The target is a DUF7344 domain-containing protein from Halobacteria: MDKSDAFRVLASADRQYLFYELIERDGASTVETLSQQVAGRRHRTTPGNVTNAEIDRTRVRLAHIHLPKFLEQNIVDVDWADGSIAFTEDADIDLLLEAAAELEQWPPEPQREPLLVSRS

The starting design is a 65-residue minibinder: MEKIIKKVMKEFDVDEEDAADLLIDRVGKLEKQAKAFRKDNKMSKKEFKKFIKEVEKHLKKRESQ

This is the structural model for those sequences.
């Protein structure tokens, strides 16, 4: 992956949210969790306030648009049986962060929800 | 092709490239989704195959830019 490829991966607000949420979750998450989190960010609300219809649309966008672009560049591994997603060992995270830093909207704004799950 | 792509763009709130990617990956690869898509758009199997090939061709042109 070169820097031009990294910019193409990050050329969608949803993919920027997806990348950020993976980073915030120590490089691993699930399609279900990310669908809810990305949907919340896209609609500028808490994940708990997003309709099921928008979560379902986000799941479709993640599964068929966004995750395939991450897979193509070897950024993530996806286990479609249980929906687990993690950065690969070969993922050029530093290059993606370098490209993201040049975007005006990076990093995404913190979510404005009460802490539903506290991690220590 | 343009009318259907714009419908997908509106339904999923995505740009033209993302709509084309979604169509190819979901509808072009999954038998049940392809059947539902043909029914909803009143397409024959022949028309559908032609449509998917045109979408794939369109994406390859944009990718090479």
């Amino acid at each position: 992956m070169d820097k031009s490829d990294a910019f193409r991966v990050l050329a969608s607000a949803d993919r920027q949210y997806l990348f950020y949420e993976l980073i915030e979750r120590d490089g691993a998450s699930t399609v279900e969790t990310l669908s809810q989190q990305v949907a919340g960010r896209r609609h500028r609300t808490t994940p708990g306030n997003v309709t099921n219809a928008e979560i379902d649309r986000t799941r479709v966008r993640l599964a068929h648009i966004h995750l395939p672009k991450f897979l193509e560049q070897n950024i993530v591994d996806v286990d479609w049986a249980d929906g687990s997603i993690a950065f690969t060992e070969d993922a050029d995270i530093d290059l993606l962060l370098e490209a993201a830093a040049e975007l005006e909207q990076w990093p995404p704004e913190p979510q404005r929800e009460p802490l539903l799950v506290s991690r220590s | 092709m343009e009318k259907i792509i714009k419908k997908v763009m509106k339904e999923f709130d995505v740009d033209e490239e993302d709509a084309a990617d979604l169509l190819i990956d979901r509808v072009g690869k999954l038998e049940k989704q392809a059947k539902a898509f043909r029914k909803d758009n009143k397409m024959s199997k022949k028309e559908f195959k032609k449509f998917i090939k045109e979408v794939e061709k369109h994406l390859k042109k944009r990718e090479s830019q």

The target's site is mostly helical. Val60, His64, Ile65 and Pro68 offer surfaces to pack against, while Arg8, Arg15, Arg42, Arg57, Arg61 and Lys69 supply positive charge and Glu72 negative charge. All structures and changes in binding described here are computed, not measured.

The mutation p.Arg26Met removes a charge from helix 2 of the starting binder, which cannot be placed reliably on the target. True or false: would it boost predicted affinity?

Result: False; predicted affinity goes down. This variant cannot be placed either, so no contacts explain the loss.

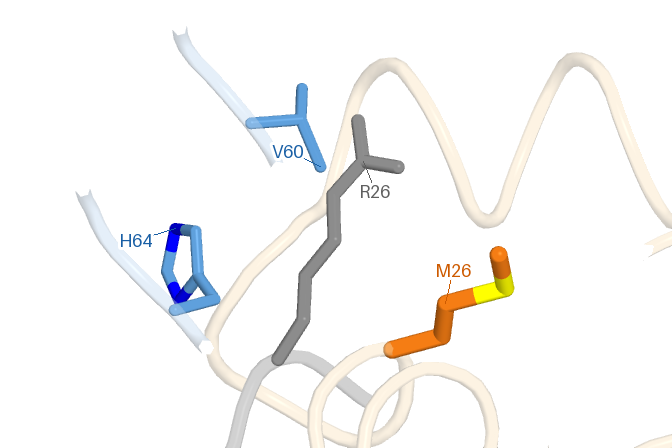
The p.Arg26Met mutation, with the old side chain gray, the new one orange, and target Val60 and His64 blue. In every panel, a dashed line is a polar contact in that particular model; the text counts only contacts that most of the models share.

Binder Asp25, also in helix 2, likewise has no dependable contacts. With p.Asp25Asn, would the binder be expected to hold on more firmly?

Result: Yes, more firmly in the prediction, and the mutation is kept. The binder now takes a defined position, with Asn25 resting against target His64 and hydrogen-bonding to its backbone. An amide can donate a hydrogen bond where a carboxylate cannot, which may explain the gain.

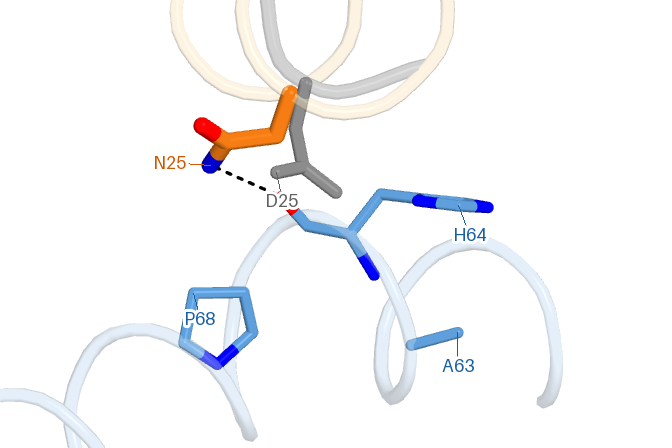
The p.Asp25Asn mutation with target Ala63, His64 and Pro68.

Binder Leu22, in helix 2, lies against target Val60 and Ile65. Would the p.Leu22Phe variant bind more weakly than the best design so far, or more strongly?

Result: More weakly, the prediction says. The binder's placement becomes uncertain, perhaps because a rigid ring fits poorly in leucine's space.

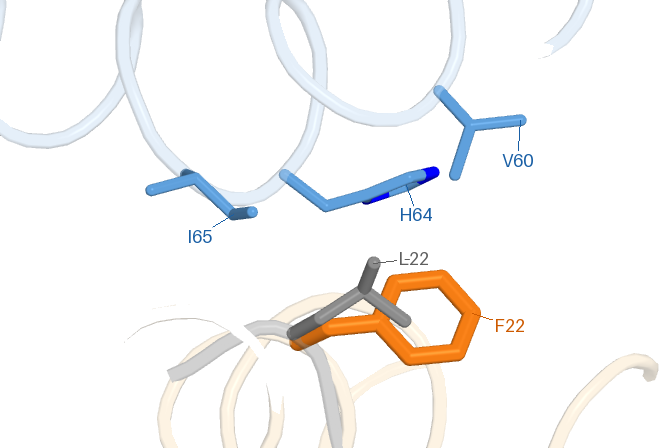
The p.Leu22Phe variant laid onto the earlier pose, with target Val60, His64 and Ile65.

Binder Phe12, in helix 1, touches target Arg57 and Val60 and makes a backbone hydrogen bond to Arg61. True or false: would p.Phe12Leu raise affinity?

Result: False; predicted affinity falls sharply. No reliable complex emerges. Leucine is hydrophobic too, so the ring's broad face probably matters.

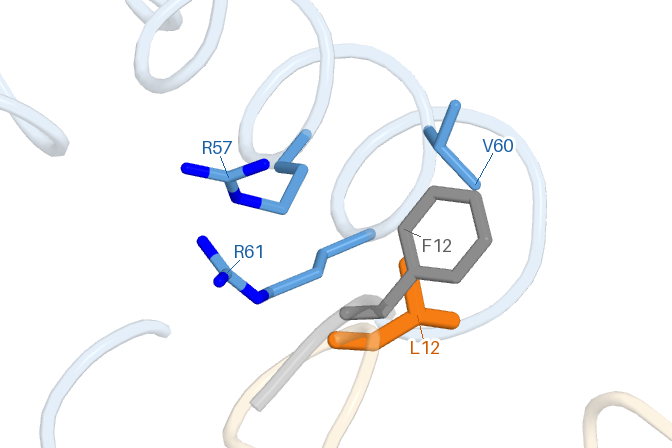
The p.Phe12Leu mutation with target Arg57, Val60 and Arg61.

Binder Arg26 now lies along target Val60 and His64. Would p.Arg26Thr give a firmer hold?

Result: No, the predicted hold is looser. The binding position is unresolved; short, branched threonine may lack the reach, and it suits helices less well.

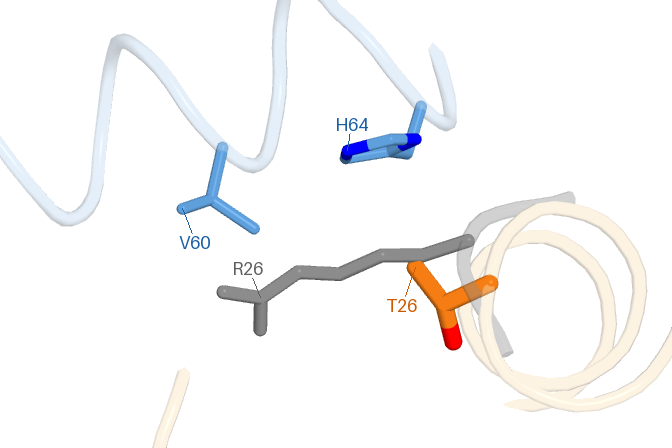
The p.Arg26Thr mutation with target Val60 and His64.

The mutation p.Phe12Trp enlarges the binder ring that meets target Arg57 and Val60. Would this variant bind more weakly or more strongly?

Result: More strongly, by prediction, and it becomes the best design so far. Trp12 keeps both contacts and the backbone bond to target Arg61. Binder Glu11 gains a backbone hydrogen bond to target Arg57, while binder Val14 and Leu22 ease away from target Arg61 and Val60, respectively. The larger ring plausibly covers this patch better.

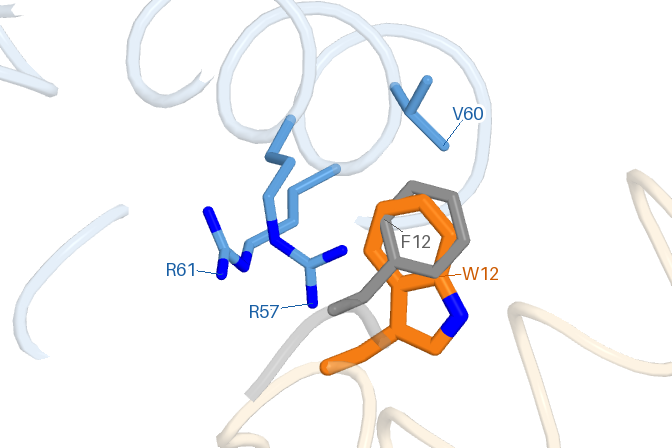
The p.Phe12Trp mutation with target Arg57, Val60 and Arg61.

The mutation p.Trp12Asp trades that ring, which sits on target Arg57 and Val60, for a small acid. True or false: would affinity rise?

Result: False; computed affinity drops steeply, and the binder has no settled position. A negative charge near arginines apparently cannot replace aromatic packing.

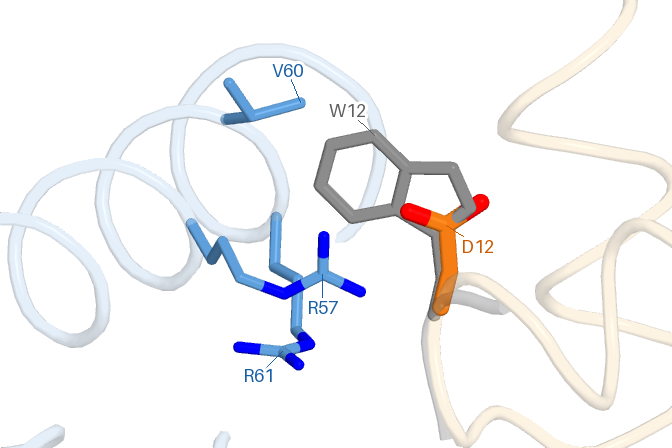
The p.Trp12Asp variant laid onto the earlier pose, with target Arg57, Val60 and Arg61.

Binder Glu11, in helix 1, bonds to target Arg57 through its backbone. With p.Glu11Trp, would the binder hold on more firmly?

Result: No, far less firmly in the prediction. The complex becomes uncertain. Added bulk, or lost negative charge near a positive surface, could be responsible.

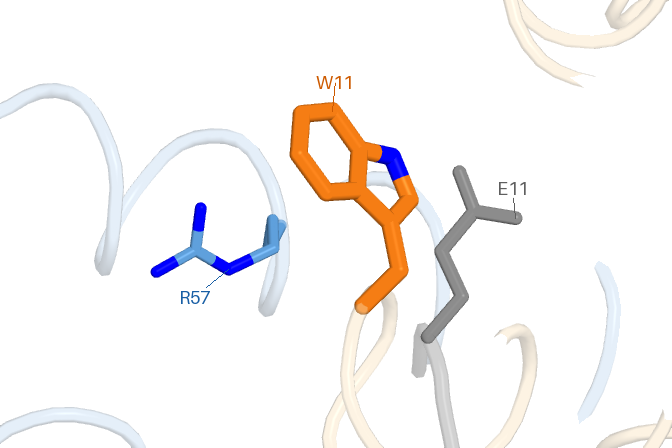
The p.Glu11Trp mutation with target Arg57.

Binder Val14 sits in a loop and only grazes target Arg61 and Ile65. Would p.Val14Trp make binding weaker or stronger?

Result: Much weaker, as modelled. No dependable placement remains, suggesting that there is little room here for a large ring.

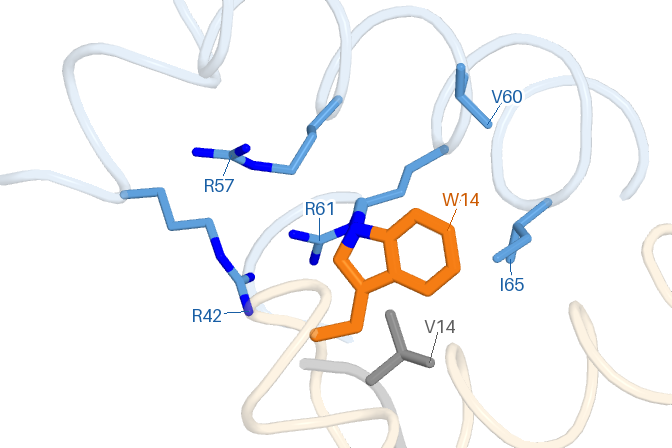
The p.Val14Trp mutation with target Arg42, Arg57, Val60, Arg61 and Ile65.

Binder Asp21, in helix 2, forms a salt bridge with target Lys69. True or false: would p.Asp21Thr boost affinity?

Result: True; predicted affinity rises greatly, and the mutation is carried forward. Thr21 gives up the salt bridge and settles against target Ile65. Its methyl group probably suits that hydrophobic neighbor better than a carboxylate, which is costly to strip of water.

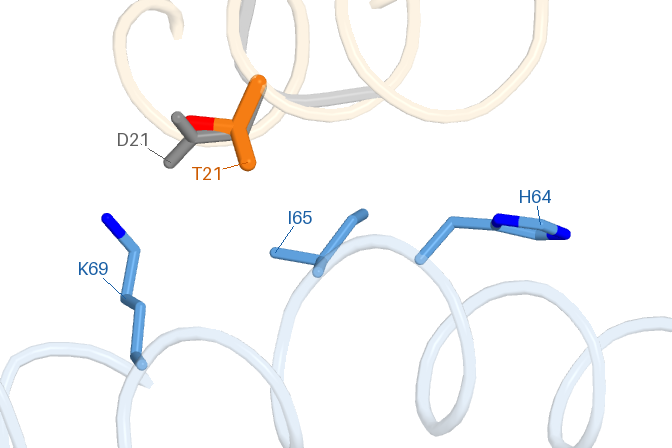
The p.Asp21Thr mutation with target His64, Ile65 and Lys69.

Binder Arg62, in helix 4, just brushes target Arg8. Would p.Arg62Leu tighten the hold?

Result: Yes, the predicted hold is firmer, and the mutation stays. Leu62 makes equally marginal contact, so packing does not explain the gain. Removing a positive charge near target Arg8 may ease repulsion.

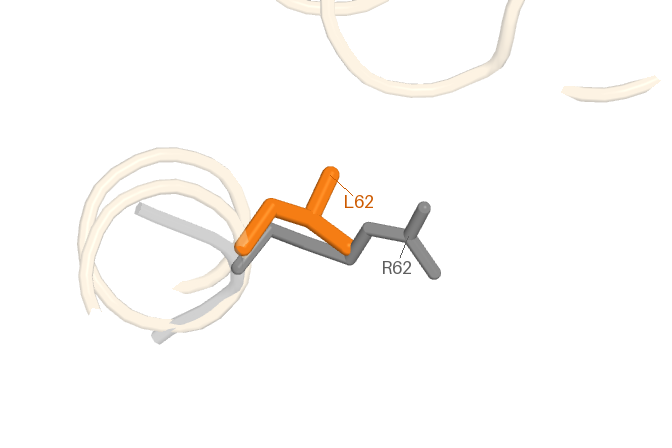
The p.Arg62Leu mutation, with no target residue close enough to be drawn.

Binder Arg26 still rests on target Val60 and His64. Would the p.Arg26Tyr variant bind more weakly than the best design so far, or more strongly?

Result: Probably neither; the predictions are roughly equal, and arginine stays. Tyr26 meets the same residues, though binder Leu22 loses contact with target His64. The ring seems able to stand in for arginine's long, flat-tipped side chain.

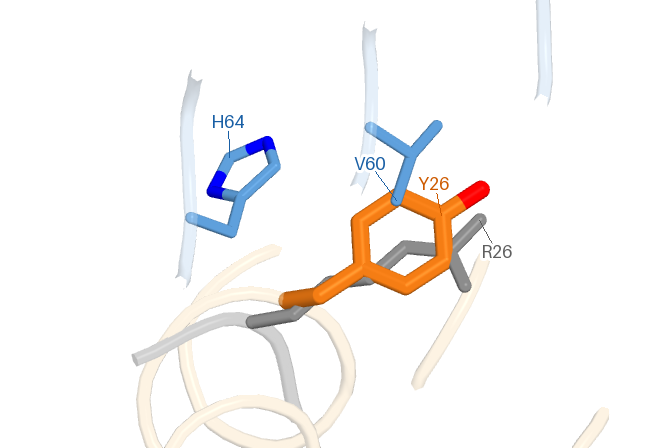
The p.Arg26Tyr mutation with target Val60 and His64.

The mutation p.Val14Tyr replaces the binder's loop valine, which skims target Arg61 and Ile65. True or false: would affinity go up?

Result: False; predicted affinity goes far down. As with tryptophan, the binder cannot be placed with confidence, again suggesting crowding.

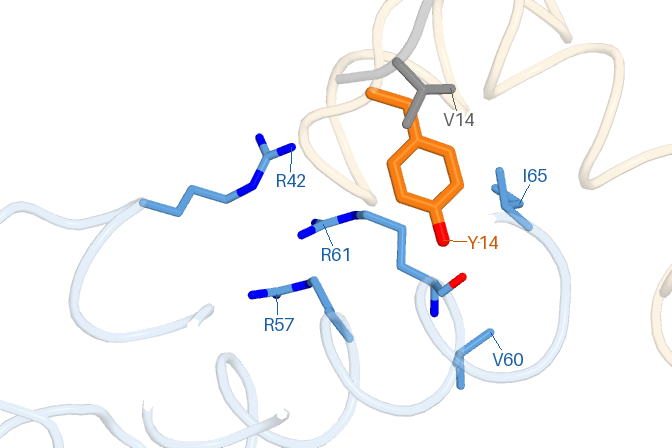
The p.Val14Tyr mutation with target Arg42, Arg57, Val60, Arg61 and Ile65.

Binder Glu11 still offers its backbone to target Arg57. With p.Glu11Tyr, would the binder grip more firmly?

Result: No, less firmly, as computed. Tyr11 keeps the hydrogen bond and even adds packing against target Arg57, so the contacts do not explain the loss. Both aromatic replacements remove a negative charge, which may be their shared cost.

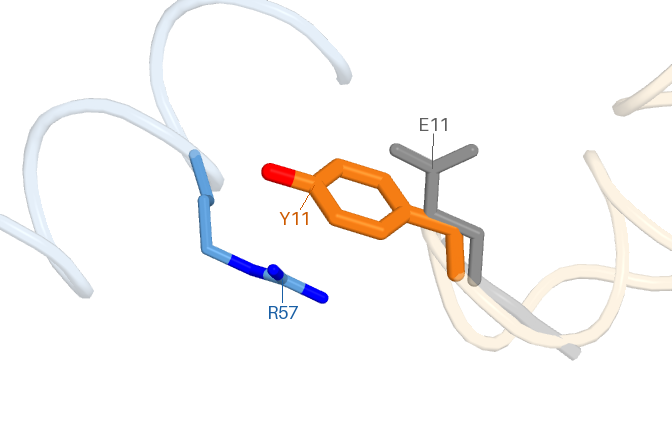
The p.Glu11Tyr mutation with target Arg57.

Binder Trp12 now presses on target Arg57, Val60 and Arg61. Would going back, with p.Trp12Phe, make binding weaker or stronger?

Result: Weaker, by prediction. Phe12 keeps the backbone bond to target Arg61 but packs only against Arg57 and Val60. Binder Val14 and Leu22 regain their contacts with target Arg61 and Val60. However, binder Glu11 loses its hydrogen bond, and binder Glu17 and Asp18 lose salt bridges to target Arg8 and Arg15. Tryptophan may seat the binder so that these polar pairs can form.

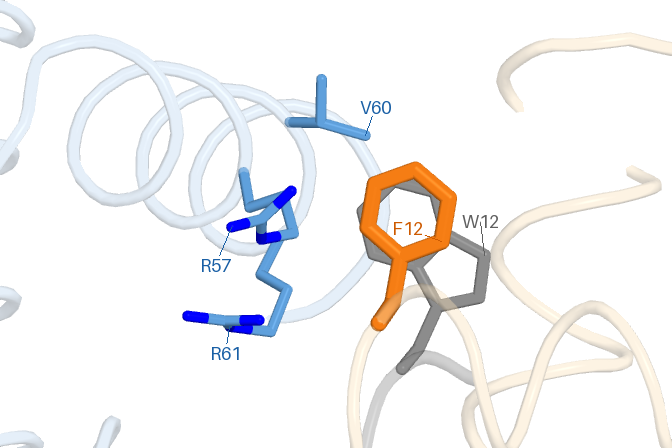
The p.Trp12Phe mutation with target Arg57, Val60 and Arg61.

Binder Leu22 now nestles against target His64 and Ile65. True or false: would p.Leu22Lys improve affinity?

Result: False; modelled affinity plunges, and no clear binding position survives. Lysine probably puts charge into a hydrophobic contact, on a target site that is already positive.

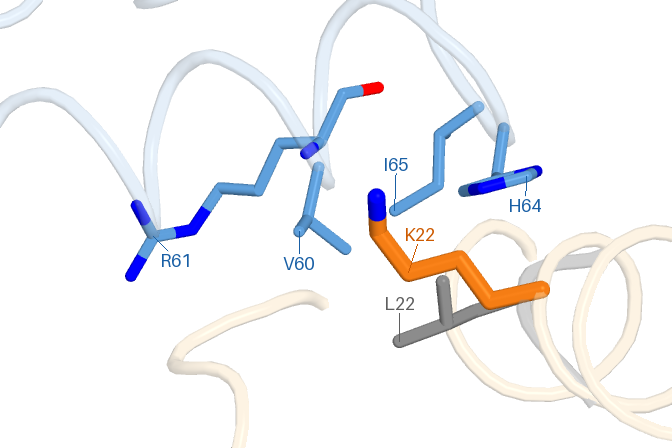
The p.Leu22Lys variant laid onto the earlier pose, with target Val60, Arg61, His64 and Ile65.

Binder Glu63, in helix 4, makes a backbone hydrogen bond to target Arg8 and sits near the like charge of target Glu72. Would p.Glu63Met give a firmer hold?

Result: No, the predicted hold is about as firm as before, and glutamate stays. Met63 keeps the bond and removes the pairing of like charges, which apparently costs little.

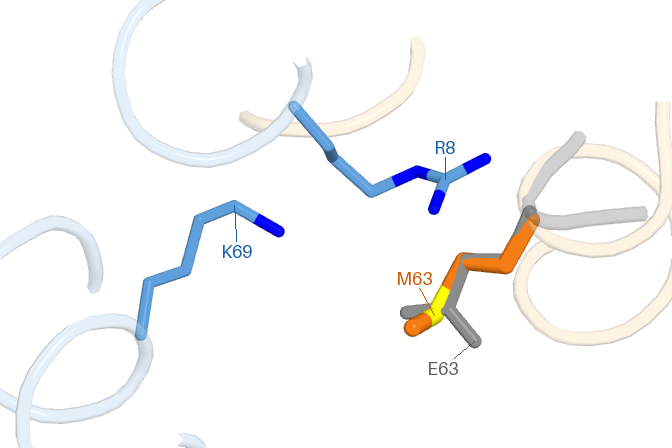
The p.Glu63Met mutation with target Arg8 and Lys69.

Binder Leu30, in a loop, scarcely reaches target His64. Would the p.Leu30Tyr variant bind more weakly or more strongly?

Result: Probably neither; predicted binding is roughly equal, and leucine stays. Tyr30 does lean on target His64, but this extra contact seems to add little.

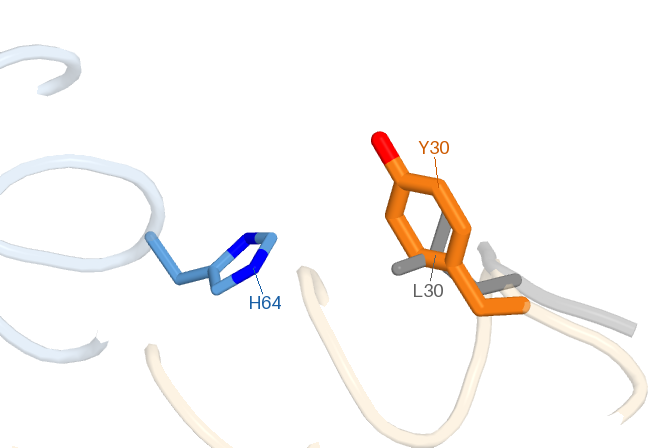
The p.Leu30Tyr mutation with target His64.

The best design overall carries p.Phe12Trp, p.Asp21Thr, p.Asp25Asn and p.Arg62Leu. It has a confidently modelled interface and is predicted to bind far better than the start.

Its sequence is: MEKIIKKVMKEWDVDEEDAATLLINRVGKLEKQAKAFRKDNKMSKKEFKKFIKEVEKHLKKLESQ

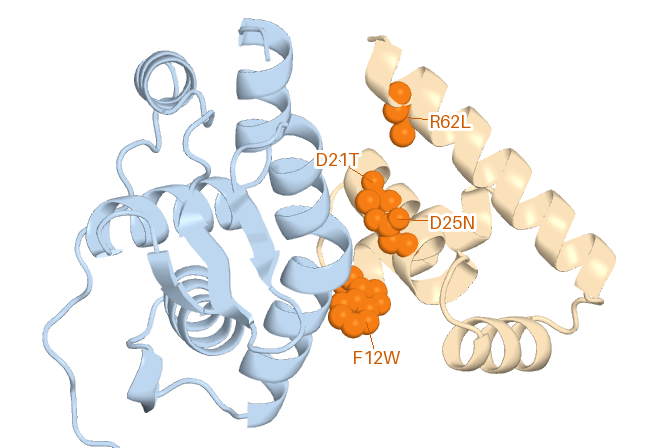
The whole final complex, with the target pale blue, the binder pale orange, and side chains that differ from the start as orange spheres.

For this target, the predictions favor a large aromatic residue at binder position 12, preferably tryptophan, against target Arg57, Val60 and Arg61. Along binder helix 2, they favor uncharged side chains facing target His64 and Ile65: threonine at 21, leucine at 22 and a hydrogen-bonding asparagine at 25. Arginine or tyrosine at binder position 26 covers target Val60 and His64.

Around this core, the favored design meets positive charge with acids. Binder Asp13 pairs with target Arg42, binder Glu17 with target Arg8 and Lys69, and binder Asp18 with target Arg15, although no variant tests these pairs individually. The predictions also prefer glutamate to an aromatic residue at binder position 11, and leucine to arginine at 62, while the changes tried at 30 and 63 make little difference.

On the binder, the predictions argue against leucine or aspartate at 12, large rings at 14, aspartate at 21 or 25, phenylalanine or lysine at 22, and methionine or threonine at 26. Even on this positive site, they favor keeping acids around the hydrophobic patch and off it.